Student: The target is a nucleotidyltransferase family protein, and the binder is a nanobody, numbered sequentially rather than by an antibody scheme.

Target: MTIPSFDENGNLPPGVHWATWDEFKQRFGSTLRRSRMIEGLKQAMEALKASGCRTIYVNGSFVTDKLNPGDFDACWDSETVDFRLLRMIAPTLLDMNDKRRGQKARYGGEFFQSDWIVDEAGTTALDLFQTDKQQQRKGIIAIDLQRWEP

Starting binder: QVKLEESGGGSVQTGGSLRLTCAASGRISRNLQMGWFRQAPGKEREFVSGINWDEVGIGYADSVKGRFTISRDNAKNTVDLQMNSLKPEDTAIYYCAAFFVRLNSDWYGRALYWGQGTQVTVSS

This is the structural model for those sequences.
């Protein structure tokens, strides 16, 4: 699997781009700040995998050409998740309070369920993550947690 | 076709507690959040608390955090708001709502269904 080059706007081209964790770290973990954010994301992925999550999608300035992004946005597939286990081992991933301040402090980014609906047209969080502020399509990274061995 | 009915409102002194219940008639999509908004006299309706269908994704407004607890019973099709340590500033009409998620700043979005409201009055 190969992560494509950034487009003219510094974004991934439109589409869901599957990457291994090692490919993701190699592409997006090049600075000290990015490396710390990678560690936060890894800790969230461990809890999600342990709870039965199969896929996480990573978005935001983290998956752009910015040298030092502020944070990341991620959404995760809830279909196979044992929510009671997730709440026991990583309750902060379910804490939506204070504009996700707790999530940002614990993991370095914000986490949402990928299938949450945001409007009457049935737009999901995953759909919204694949559009920019000008409502143009952009790419997102997907990581298969079932195939990942931390 | 979905109707939301609130109950449990009333009058209480500062420091007291009340429990609000919202009963839904009809089917609510599992992807809608449910929760509570309130409107004080002369003010805009504001978010209080919300909970998703899995009973784990929970949000609170800063002004009620630590004092209010939301819970959901999908078998009974109800959502409860336990309100403790009530203050005169909590006086408002409380509305049950079913609403969309918003991902940018606050996580709640536009409400699709509203209840009729129940009055909560907190006296000093």

What is the site like?

Tutor: It mixes hydrophobic target residues, including L94, F112, W116 and I117, with polar ones such as R100, Q113 and E120. All structures and binding outcomes here are predicted by computer, not measured.

Student: The starting binder is our baseline. Its G57 grazes target L94, V101 rests on target W116 and pairs backbones with I117, and L103 sits among target F112, V118, A125, L128 and F129. Do G57W, V101M and L103T together hurt binding?

Tutor: Yes, predicted binding suffers, and no reliable pose emerges. Threonine may suit that hydrophobic patch poorly, but this variant cannot separate the changes.

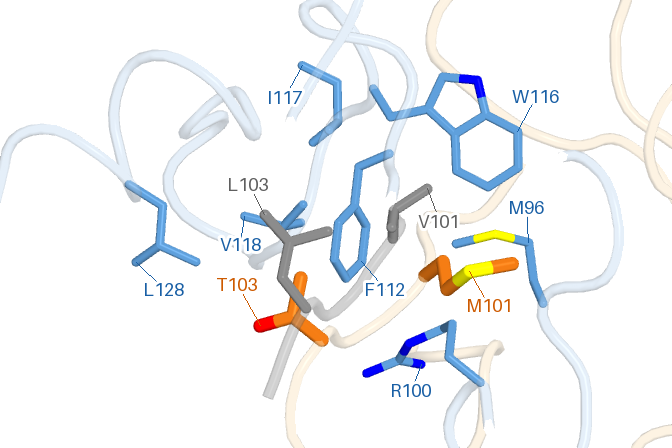
L103T and V101M near target F112, W116 and V118, with old side chains gray, new ones orange and target residues blue. Dashes in these pictures mark polar contacts in a single prediction; the text follows the consensus of the predictions, so the two can differ.

Student: Does V101M alone, beside target W116 and I117, make the binder stick better?

Tutor: No, it is predicted to bind worse, with its placement uncertain. A longer side chain may disturb the backbone pairing that compact, beta-branched valine supports.

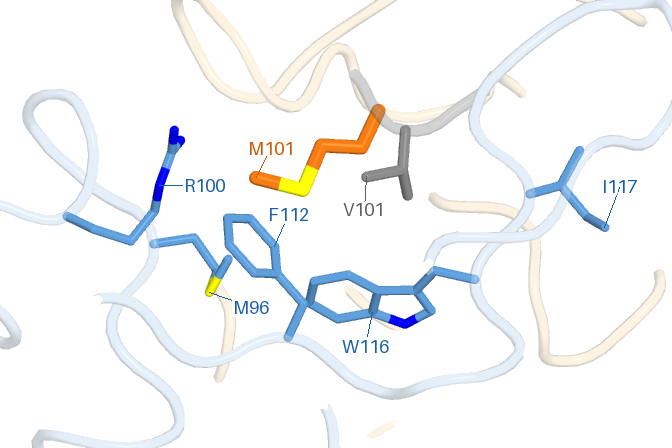
V101M beside target W116 and I117.

Student: Binder V56 touches target F83, R87 and L94, I58 skims target L94, M96 and N97, and F100 lies along target I117 to E120. Is combining V56M, I58M and F100K favourable?

Tutor: Unfavourable, by prediction, and the pose is unresolved. Losing the ring's broad packing surface could contribute, despite the acidic residues near the lysine.

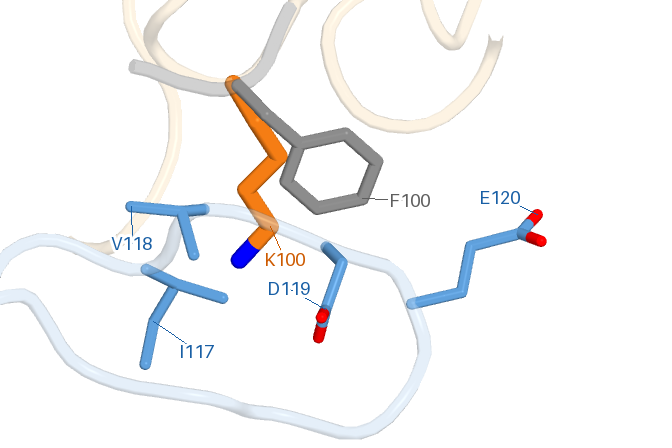
F100K near target I117 to E120, with the variant laid onto the earlier pose.

Student: Binder N52 brushes target Q113 and W116, while D54 touches target F83 and hydrogen-bonds to Q113. Which way does affinity move with N52K and D54E, plus L103N at the hydrophobic patch?

Tutor: Predicted affinity moves downward, with no convincing pose. Burying polar asparagine is plausibly costly, though the other changes may matter too.

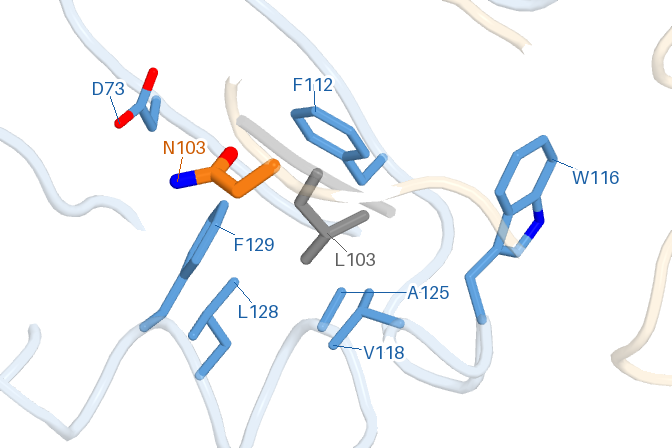
L103N among target F112, V118, L128 and F129.

Student: Is V101L with L103V, swapping the residues on target W116 and the hydrophobic patch, harmful or helpful?

Tutor: Harmful, the prediction suggests, and the binder has no settled position. Both remain hydrophobic, so shape probably matters as well.

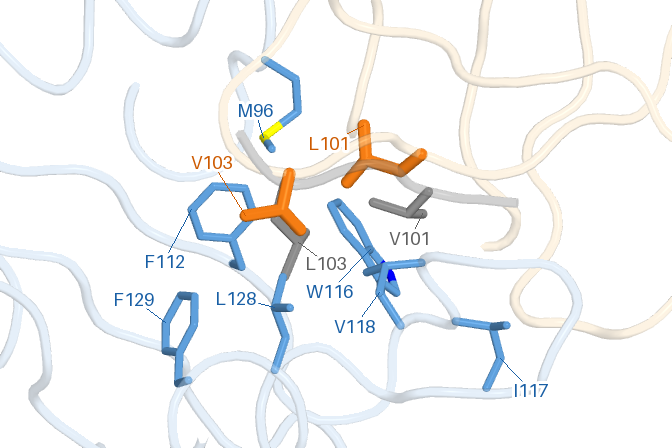
L103V and V101L near target F112, W116 and L128.

Student: Can you estimate the effect of N52D, at the light contact with target Q113 and W116?

Tutor: It likely impairs binding, as modelled, leaving no trustworthy pose. A charge may be hard to accommodate beside the tryptophan.

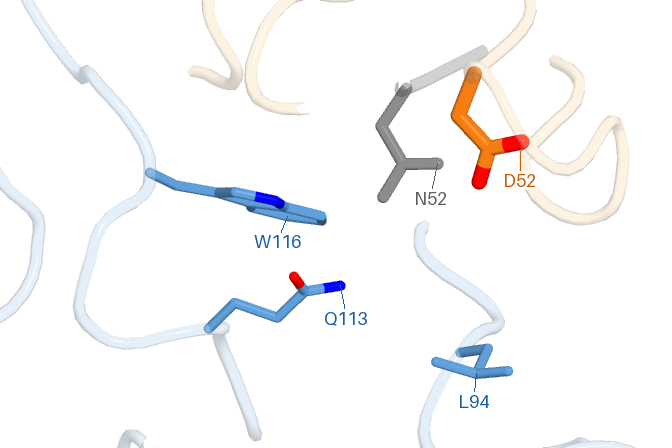
N52D near target L94, Q113 and W116.

Student: Binder D106 only brushes target K99 and R100. Does D106Q hurt binding?

Tutor: No, it helps predicted binding greatly, and this becomes the baseline. Q106 merely grazes target R100. Elsewhere, binder N31 gains packing on target D115 and backbone pairing with I117, and binder Q33 settles against target W116. The contacts at 106 itself don't explain the gain.

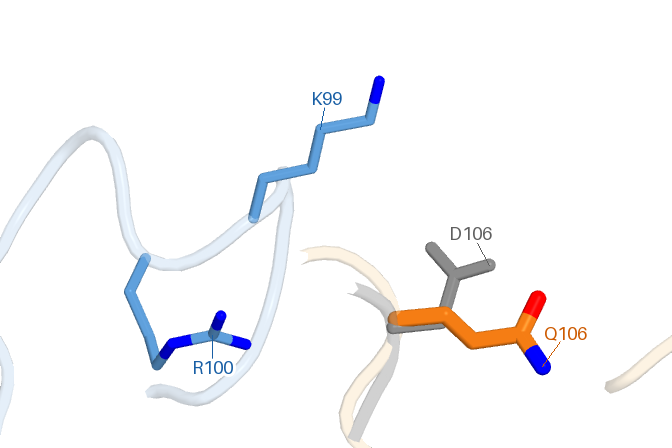
D106Q beside target K99 and R100.

Student: Binder N52 now skims target F83 and Q113, and F100 still covers target I117 to E120. Does N52D with F100A tighten binding?

Tutor: No, computed binding is far worse, without a dependable pose. N52D already does harm alone, and removing the ring may add to it.

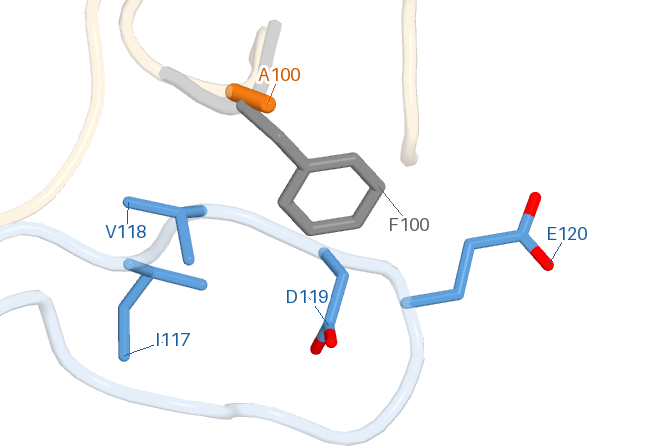
F100A alongside target I117 to E120.

Student: Binder Q33 leans on target W116. Is Q33Y favourable or unfavourable?

Tutor: Strongly unfavourable in the prediction, with no clear binding position. Tyrosine may be too bulky for the space beside that tryptophan.

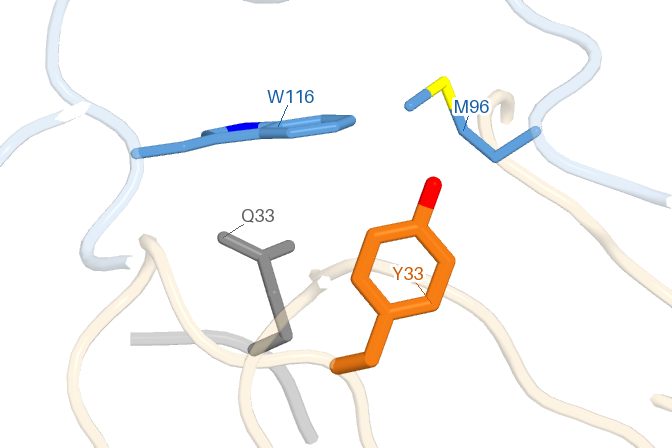
Q33Y near target M96 and W116.

Student: Binder S105 has a backbone hydrogen bond to target R100, and R110 forms a salt bridge with target E120, on the stretch F100 covers. Where does affinity go with F100A, S105G and R110K?

Tutor: Downward, as computed, and the pose shifts. K110 keeps the salt bridge, but A100 reaches only target V118 and D119, and G105 has no lasting contact. Binder D54 and L103 gain contacts, while N31, Q33 and I58 lose some. Reduced packing at 100 may be part of the cost.

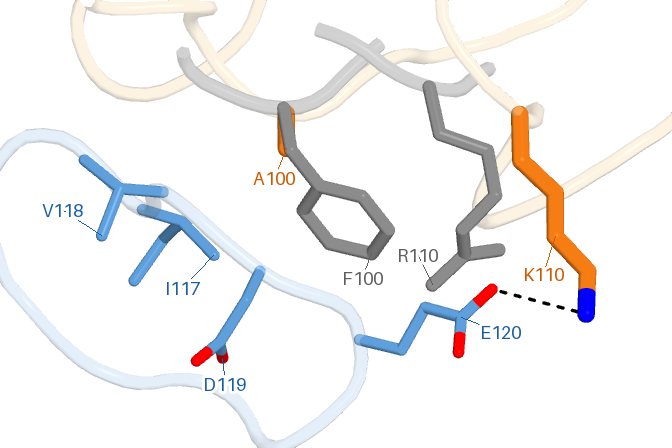
F100A and R110K near target V118, D119 and E120.

Student: In the baseline, I58 pairs backbones with target M96 and lies against W116. Is I58T harmful or helpful?

Tutor: Very harmful to predicted binding, with no reliable pose. In this setting, the binder may depend on isoleucine's hydrophobic contact with target W116.

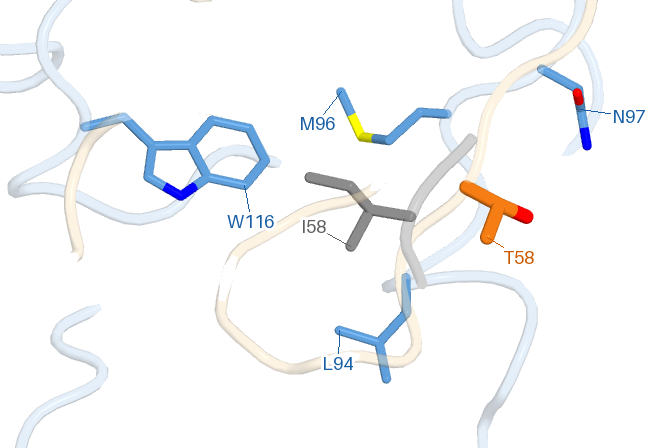
I58T near target L94, M96 and W116.

Student: Binder N31 packs against and hydrogen-bonds to target D115 and I117, while G57 has no stable contact. What is your estimate for N31G with G57S?

Tutor: Binding is expected to improve, making this the baseline. G31 keeps the backbone bond to target I117, and S57 hydrogen-bonds to target Q113. Binder N52 now bonds to target Q113 and W116 and packs against the latter, which binder I58 leaves. That polar network may explain the gain, though neither change is isolated.

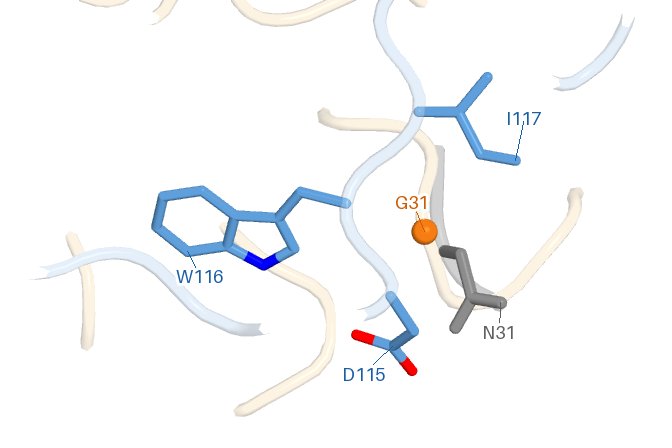
N31G beside target D115, W116 and I117.

Student: Binder R102 just reaches target R100 and F112. Does R102H hurt?

Tutor: No, predicted binding is essentially unchanged, and the baseline keeps arginine. Histidine makes no persistent contact, so this side chain probably contributes little.

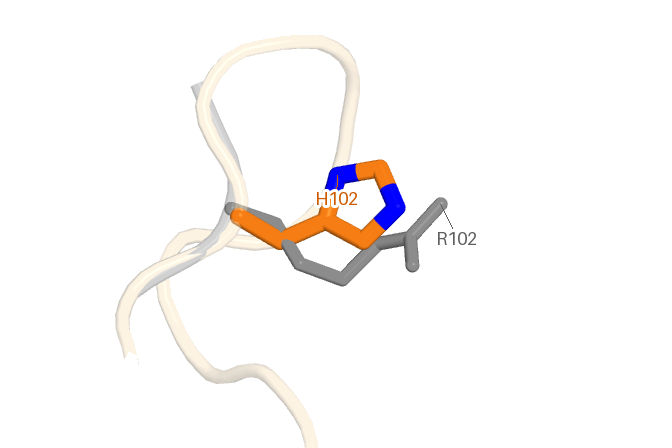
R102H, with no target residue close enough to draw.

Student: Binder G31 and V101 both pair backbones with target I117, and V101 also touches W116. Do G31H and V101L make it stick better?

Tutor: No, modelled binding is much worse, and the pose is uncertain. Larger side chains may crowd that pairing, consistent with V101M.

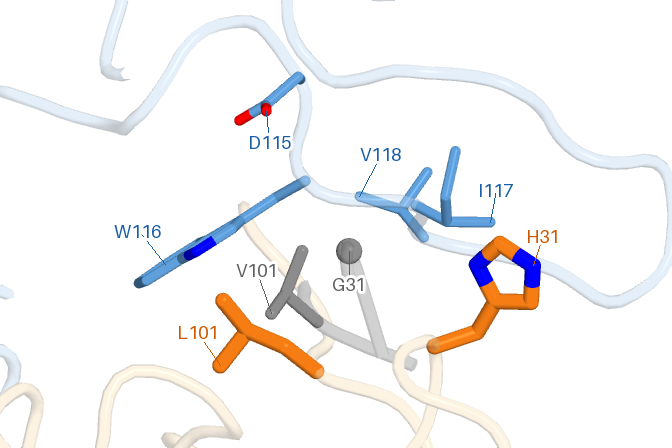
V101L and G31H near target D115 to V118.

Student: Binder G59 grazes target N97, and S105 has its backbone bond to target R100. Is G59R with S105R favourable?

Tutor: It is predicted to be very unfavourable. Neither arginine holds a contact. Binder L32 and N104 gain contacts, but N52 and S57 lose their bonds to target Q113, and V56 leaves target L94. Bulk, or positive charge near target K99 and R100, may be responsible.

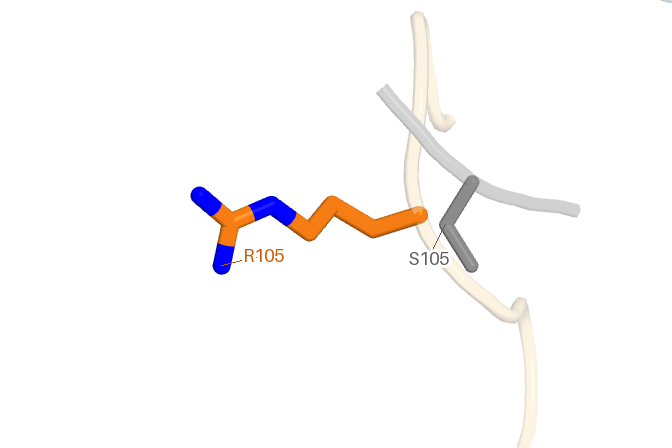
S105R, with the old binder laid onto the new pose and no target residue close enough to draw.

Student: Binder S29 skims target I117, N52 bonds to target Q113 and W116, and I58 now only brushes target L94, M96 and N97. Which way does affinity move with S29D, N52A and I58T?

Tutor: Upward, by prediction, so these changes are kept. D29 rests on target I117, A52 stays against target W116 without the hydrogen bonds, and T58 pairs backbones with target L94 and M96. I58T may be acceptable here because this baseline no longer relies on isoleucine touching W116, but no single change can take the credit.

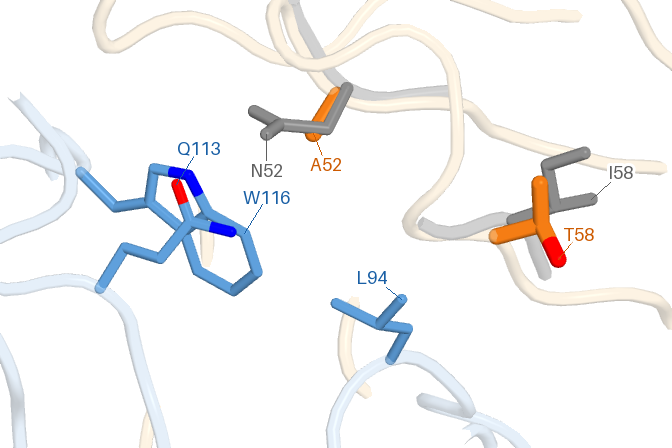
I58T and N52A near target L94, Q113 and W116.

Student: Which design is best overall?

Tutor: The one carrying S29D, N31G, N52A, G57S, I58T and D106Q. It is predicted to bind far better than the start, with a confidently modelled interface.

Its sequence: QVKLEESGGGSVQTGGSLRLTCAASGRIDRGLQMGWFRQAPGKEREFVSGIAWDEVSTGYADSVKGRFTISRDNAKNTVDLQMNSLKPEDTAIYYCAAFFVRLNSQWYGRALYWGQGTQVTVSS

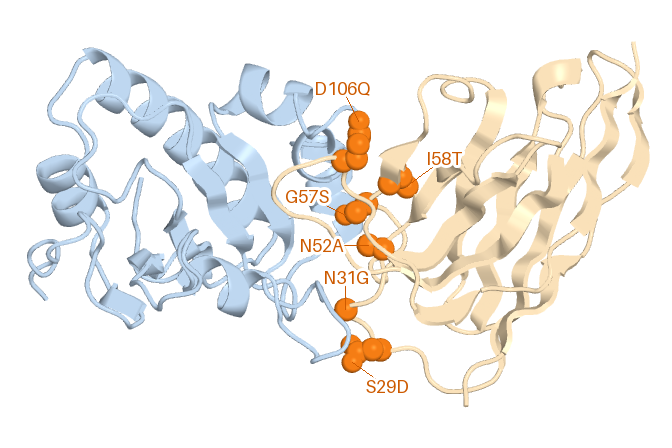
The final complex, with the target pale blue, the binder pale orange and side chains that differ from the start as orange spheres.

Student: What does this target want from a binder?

Tutor: The predictions favour backbone pairing from binder G31 and V101 to target I117, and from T58 to target L94 and M96. They favour closely fitted hydrophobic groups: an aromatic at binder 100 along target I117 to E120, leucine at 103 in the patch around target F112, and valine at 56 against target F83 and L94.

Target W116 is surrounded by binder Q33, A52, S57, V101 and W107. Binder D54 and S57 supply hydrogen bonds to target Q113, R110 pairs with target E120, and glutamine is preferred to aspartate at 106.

The predictions argue against extra bulk at binder 33 or 101 and against charge at 52. Shrinking 100 or 103, or adding arginines at 59 and 105, also looks unfavourable, though that evidence comes only from combined changes. Threonine at 58 appears to depend on its neighbours, so judge them together.